# Antibody side chains at the surface of ribosomal protein bS18

A surface that mixes charged and oily side chains poses a double problem: a binder must cover the nonpolar patches while replacing the water it strips from nearby charges. The site considered here, on the bacterial small ribosomal subunit protein bS18, was such a surface, and the binder was an antibody Fv.

Target sequence: MAYRRRKKKIKKCRLCEMKLDYVDYKDTRLLSEFLTDKGKIIPKRLTGNCSKHQRMVKVAIKRARQMGLLPYLKI

Starting design: VH: EVQLVQSGAEVKKPGSSVKVSCKASGYTFTNYFIHWVRQAPGQGLEWIGEINSLAGSTKYNQKFKDRATLTVDKSTSTAYMELSSLRSEDTAVYYCARGSLINGPGYKQVWGQGTLVTVSS VL: DIQMTQSPSSVSASVGDRVTITCKASQSIGDRLAWYQQKPGKSPKLLIYKAYILASGVPSRFSDSGSGTDFTLTISSLQPEDFATYFCQQSDFTSDTFGGGTKVEIK

Predicted structure:
Amino acid sequence: MAYRRRKKKIKKCRLCEMKLDYVDYKDTRLLSEFLTDKGKIIPKRLTGNCSKHQRMVKVAIKRARQMGLLPYLKI
Amino acid sequence: EVQLVQSGAEVKKPGSSVKVSCKASGYTFTNYFIHWVRQAPGQGLEWIGEINSLAGSTKYNQKFKDRATLTVDKSTSTAYMELSSLRSEDTAVYYCARGSLINGPGYKQVWGQGTLVTVSS
Amino acid sequence: DIQMTQSPSSVSASVGDRVTITCKASQSIGDRLAWYQQKPGKSPKLLIYKAYILASGVPSRFSDSGSGTDFTLTISSLQPEDFATYFCQQSDFTSDTFGGGTKVEIK
Repeated sequence: MAYRRRKKKIKKCRLCEMKLDYVDYKDTRLLSEFLTDKGKIIPKRLTGNCSKHQRMVKVAIKRARQMGLLPYLKI
Repeated sequence: EVQLVQSGAEVKKPGSSVKVSCKASGYTFTNYFIHWVRQAPGQGLEWIGEINSLAGSTKYNQKFKDRATLTVDKSTSTAYMELSSLRSEDTAVYYCARGSLINGPGYKQVWGQGTLVTVSS
Repeated sequence: DIQMTQSPSSVSASVGDRVTITCKASQSIGDRLAWYQQKPGKSPKLLIYKAYILASGVPSRFSDSGSGTDFTLTISSLQPEDFATYFCQQSDFTSDTFGGGTKVEIK
């Protein structure tokens, strides 16, 4: 594994920058950006999402898994 | 080991269609996107689109959305790219490549060997 | 539509030289940038992803610096196997876009 640790940096909410009023659970490309390498939802402090968008992402990911659009991780 | 093995070279006439296959092995096919990227002779890389191997949903480069069709067959772990209404400028090597559904979907970690499609009259 | 402008289009260099290649995005892409190496007749090979992470097996002489819109790939000491074409790629939005490529040639 060739992973370099970097210093923590304050991130802006990219979904606000994209002016998204909702997060589409069918947009699996977008949703996959908010999953860890083990498939867990990345916590808010690491995504930089505002609270509103973080909740939308969590709901959308859970729905996408239920609808068979994203895999569940092995828990 | 992880492999993407593509179908052989094709020679096509203008106006026809081509369908390139990409057989995956050595990993869980439904955990990844499959991307398609082409490269005309002496030119750079051009993204055609991607398909979610689990759901079958797609995204396309706007340049290709009216002519390209991406599909998967989960039972054979094979992805397909069909390009219709071929022109001479479609002459290129066509690559499939793998990106993860669960982390870094746009990063093309593993590539097929490429398929040369030649469009000539 | 995010455009990726890569420069230079080619560079002539000798073994041991430090080589830098730049890639500029038309808008901020955060850290969603990758670099690929391609040798003639071969498929591209992922070098760096998420702007900072070396792919498995990639030598430490390869690095990326920059953020947001401006990124620089550096080869700290060019080796004979590094003569190739290099492409940047963004993945921050609804489509992937490659830079035009930079050919690194022997001087």

All structures and outcomes described here came from computational prediction, and none was measured in an experiment. HC and LC mark the antibody's heavy and light chains, and residues without a chain label belong to the target. Numbering runs sequentially along each chain.

## The heavy-chain loops

The first variant, HC N31M+F33Y, was inferior to the starting design by the score. In CDR-H1, methionine lay against P71, which asparagine had only grazed. HC F33 had rested on T28 and R29, whereas tyrosine kept the R29 contact and hydrogen-bonded to T28 and the R29 backbone. Elsewhere, HC I102 left G39 and LC R32 stopped packing against R14. The new bonds may not have repaid the cost of desolvating a hydroxyl, but the two mutations were not separated.

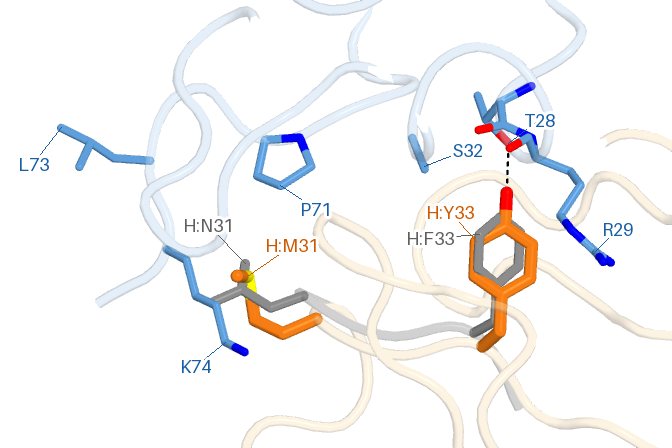
HC N31M+F33Y near T28, R29 and P71, with old side chains in gray, new ones in orange and target residues in blue. The close-ups each come from a single predicted structure, whose polar contacts are dashed; some don't hold up in repeat predictions, and the text doesn't count them.

HC S57I+P105L brought a predicted gain and became the current lead. In CDR-H2, serine had scarcely reached T28, while isoleucine packed against K26 and L69. In CDR-H3, leucine gave up proline's contacts with R29, S32 and E33. Among other shifts, LC F93 gained a backbone hydrogen bond to R29 and LC D92 lost its salt bridge to R14. Isoleucine's nonpolar contact was a plausible source of the gain, though it was never tested alone.

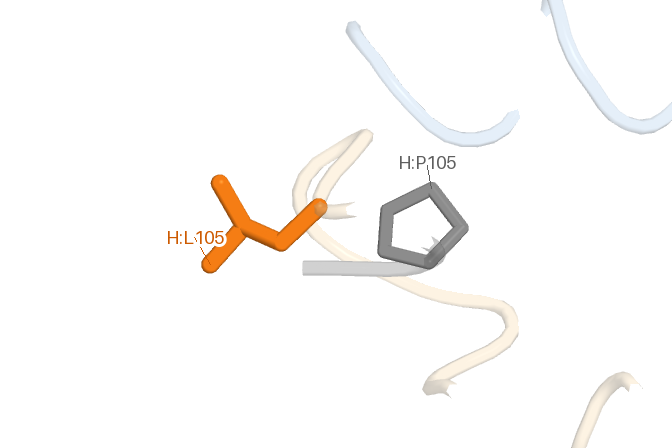
HC P105L, with the previous binder laid onto the new pose.

## The light-chain face

With LC F93K, predicted affinity was far lower. The CDR-L3 phenylalanine had nestled among R14, L15, M18, L30, E33 and F34, all on target helices. Lysine lost that packing and the backbone bond to R29, which it merely brushed. Salt bridges formed from LC R32 to E33 and from LC D92 to R14, but apparently could not make up for uncovering a largely hydrophobic patch.

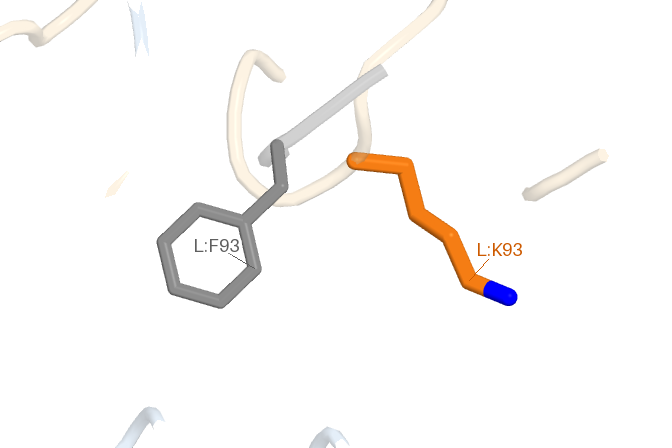
LC F93K, with the previous binder superimposed on the new pose.

LC I53L left predicted affinity about the same and was not kept. Isoleucine at this CDR-L2 position had no stable target contact, and leucine only skimmed Y3, so the conservative swap probably had little to act on.

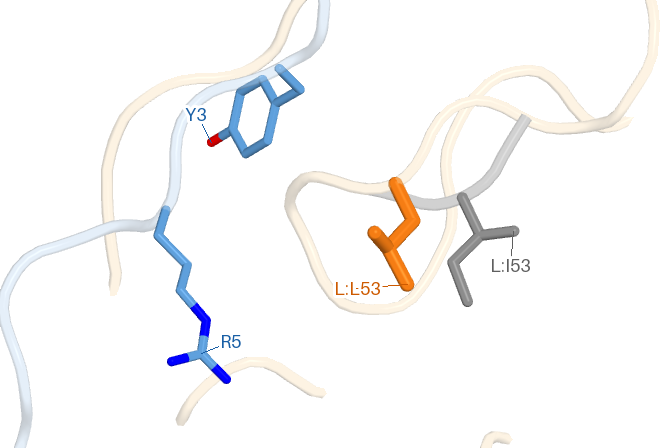
LC I53L beside target Y3 and R5.

LC F93E caused a large predicted loss. Glutamate made only glancing contact with R14 and R29 in place of the ring's broad packing, and HC I102 slipped off L35 and T36. Since both charges fared badly here, the likely cause was the loss of a large nonpolar side chain, whatever the sign of its replacement.

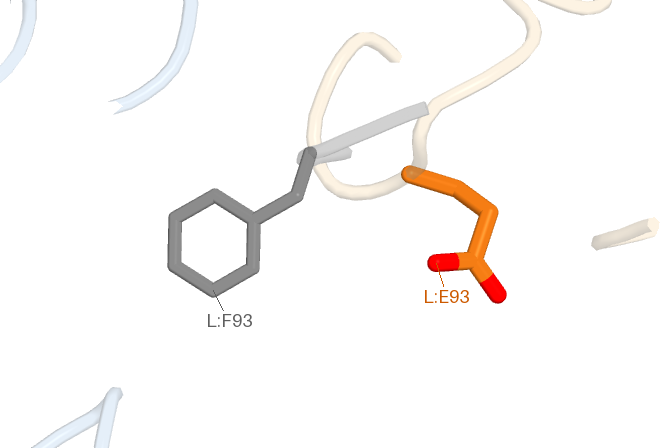
LC F93E, with the previous binder overlaid on the new pose.

## The CDR-H3 edge near D37

HC L101E was superior by the score and joined HC S57I+P105L in the current lead. Leucine had leaned on P71, whereas glutamate hardly touched D37. LC S91 gained a hydrogen bond to R29, while HC I102 lost contact with L35 and T36. These contacts did not readily explain the gain.

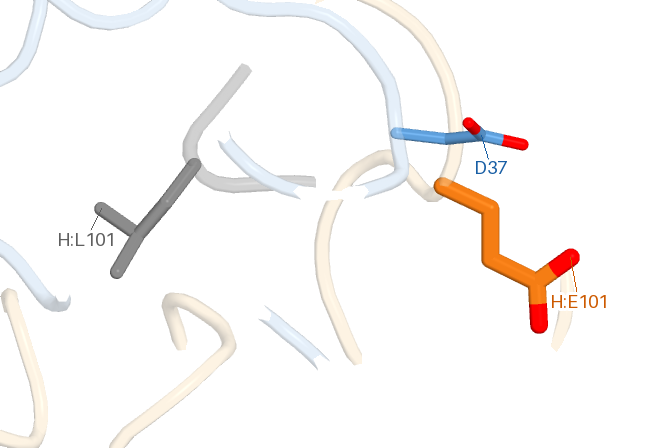
HC L101E near target D37, with the previous binder laid onto the new pose.

## Around T28 and R29, and on their flanks

LC S91G made no appreciable difference to the score, so serine stayed. Glycine lacked the hydrogen bond to R29, but HC L105 settled against R29 and E33, and LC R32 paired with E33. These additions may have offset the missing bond.

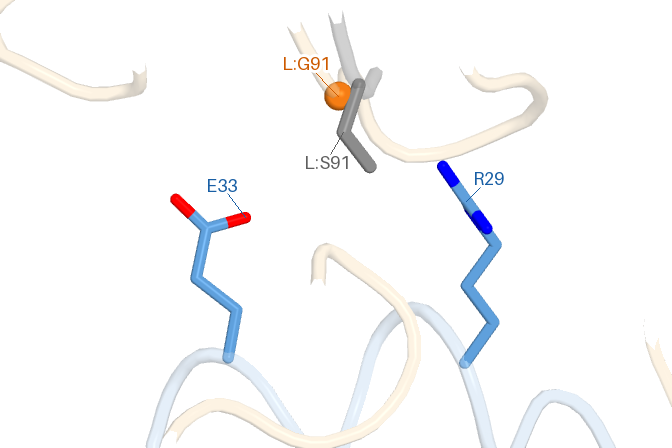
LC S91G with target R29 and E33.

The variant combining HC F33Y+S100G with LC D92N+S95A was far inferior to the current lead by the score. Tyrosine hydrogen-bonded to T28 and to the backbones of T28 and R29, while HC position 100 made no lasting contact before or after. Both mutated LC positions lost their backbone bonds to R29, and LC S91 lost its bond to the same arginine. Loosening this network may have been costly, though no single mutation could be blamed.

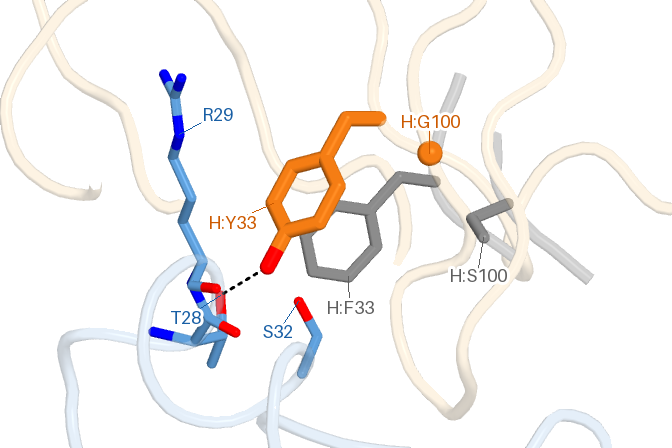
HC F33Y+S100G with target T28, R29 and S32.

Predicted affinity was lower for HC E50L. Glutamate had both packed against R29 and formed a salt bridge with it, and leucine preserved only the packing. The backbone bonds from LC F93 and LC S95 to R29 also disappeared. An enclosed arginine generally needs polar partners to replace water, which suggested that the acid's charge mattered here.

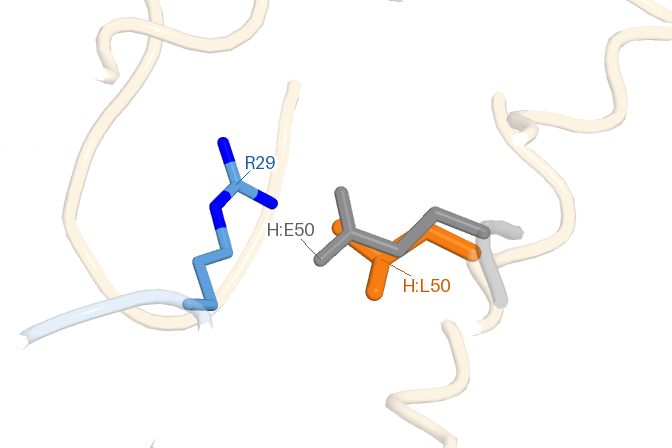
HC E50L next to target R29.

Pairing HC I57N with LC R32Q gave a predicted loss. Asparagine traded isoleucine's contact with L69 for hydrogen bonds to T28 and the K26 backbone. Glutamine removed a positive charge close to R14, but also gave up packing against it, and only grazed R14 and E33. The lost packing may have outweighed both the new bonds and the relief of repulsion, with each mutation's share unknown.

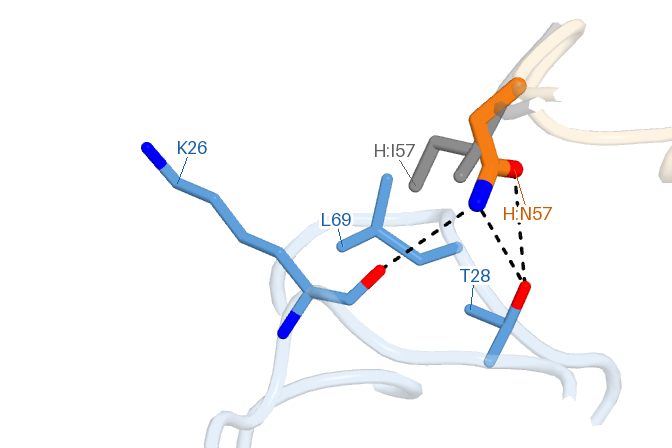
HC I57N among target K26, T28 and L69.

HC E101D was about level with the current lead by the score and was not adopted. Where glutamate had scarcely met D37, aspartate packed against it and brought two negative charges close. Added contact and added repulsion may have cancelled.

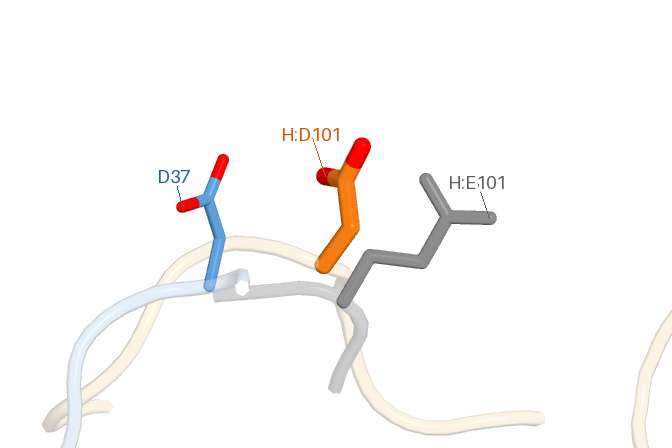
HC E101D beside target D37.

A large predicted loss followed from HC F33A + LC F93L. Alanine no longer reached T28 or R29. Leucine retained R14, M18, L30, E33 and the backbone bond to R29, but fell short of L15 and F34. Both rings seemed to fill space that smaller side chains could not, although this variant did not show which mattered more.

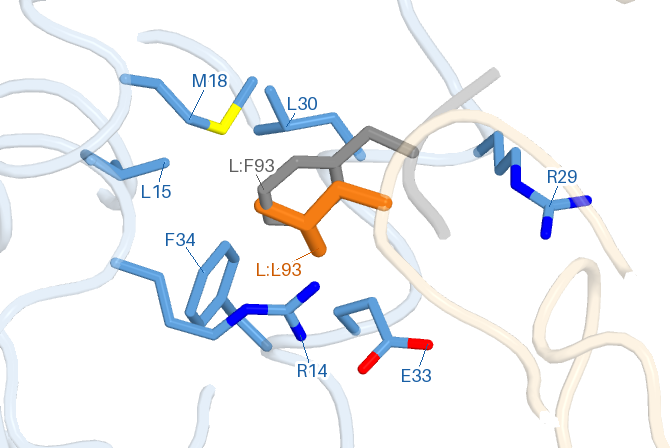
LC F93L facing target R14, L15, M18, R29, L30, E33 and F34.

For HC N52R, predicted affinity was much lower. The compact asparagine had hydrogen-bonded to both T28 and the L69 backbone, linking two stretches of the target. Arginine made neither bond and only brushed T28, S32, L70 and P71, while HC F33 came away from T28. CDR-H3 picked up contacts with S32, L35 and K74, but arginine was probably too long for the geometry that asparagine had satisfied.

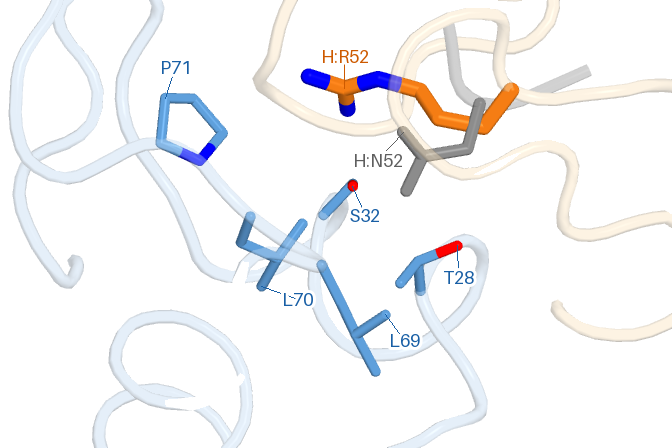
HC N52R with target T28, S32, L69, L70 and P71.

## Along CDR-H3

HC G99S+E101L+I102F+L105P produced a predicted gain and became the current lead. Isoleucine had by then only grazed D37, whereas phenylalanine spread across D37, G39, P71, L73 and K74. Two mutations restored starting residues: HC L101 regained P71 and a backbone bond to S32, and HC P105 again lay against R29, S32 and E33. HC position 99 had no stable contact either way, and the bonds from LC S91 and LC F93 to R29 were lost.

A broad ring plausibly suited these target loops, but the gain belonged to all four mutations together. It therefore did not overturn the earlier preference for glutamate when HC position 101 was changed alone.

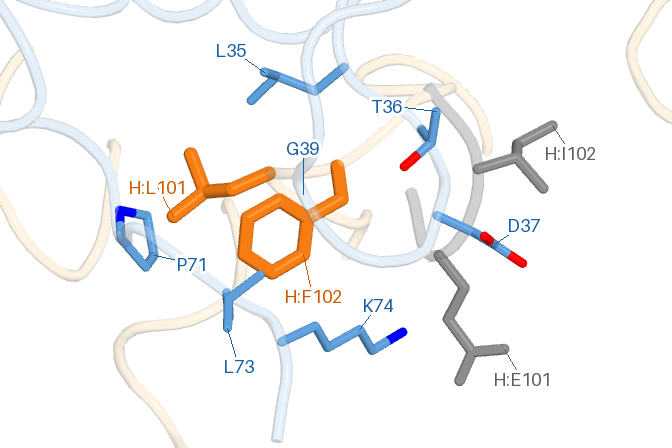
HC E101L+I102F near target D37, G39, P71, L73 and K74, with the previous binder laid onto the new pose.

Predicted affinity was essentially unchanged by HC P105Y, and proline was retained. Tyrosine kept only E33 among proline's partners, and HC L101 lost its bond to S32. LC S91 and LC F93 recovered their bonds to R29, perhaps balancing the exchange.

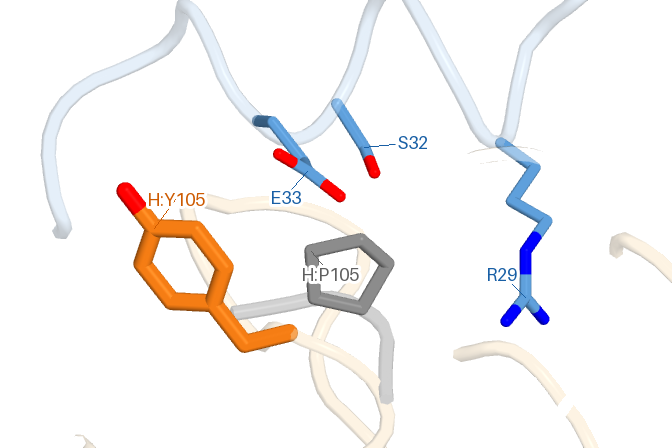
HC P105Y with target R29, S32 and E33.

## The interface as a whole

The best design carried HC S57I+G99S+I102F relative to the start, with an unchanged light chain. It was far superior to the start by the score, and its interface was predicted with confidence.

Final design: VH: EVQLVQSGAEVKKPGSSVKVSCKASGYTFTNYFIHWVRQAPGQGLEWIGEINSLAGITKYNQKFKDRATLTVDKSTSTAYMELSSLRSEDTAVYYCARSSLFNGPGYKQVWGQGTLVTVSS VL: DIQMTQSPSSVSASVGDRVTITCKASQSIGDRLAWYQQKPGKSPKLLIYKAYILASGVPSRFSDSGSGTDFTLTISSLQPEDFATYFCQQSDFTSDTFGGGTKVEIK

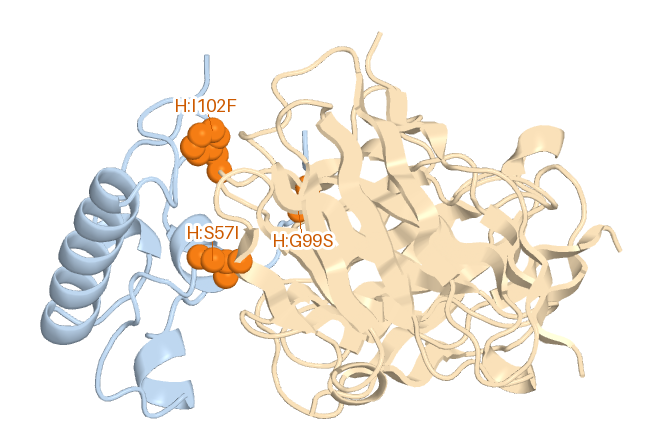
The whole final complex, with the target in pale blue, the binder in pale orange and side chains that differ from the start as orange spheres.

The predictions favored a binder that surrounded R29 with polar partners and covered the neighboring patches with nonpolar side chains. HC E50 and LC D96 supplied acids to that arginine, LC D92 and LC S95 added backbone bonds, and HC F33 laid a ring against it. The helical patch around L15, M18 and F34 favored phenylalanine at LC 93, while T28 and the L69 backbone favored the short amide of HC N52. Isoleucine at HC 57 and phenylalanine at HC 102 extended the packing over the target's loops, though their support came only from combined mutations. LC 53, LC 91 and HC 105 tolerated the single substitutions tried.

The predictions argued against a charge at LC 93, a long basic residue at HC 52, removing the acid at HC 50, and shrinking the rings at HC 33 and LC 93 together. Extra hydrogen bonds were no guarantee of improvement: the variants that added them through tyrosine at HC 33 or asparagine at HC 57, always alongside other mutations, all had lower predicted affinity.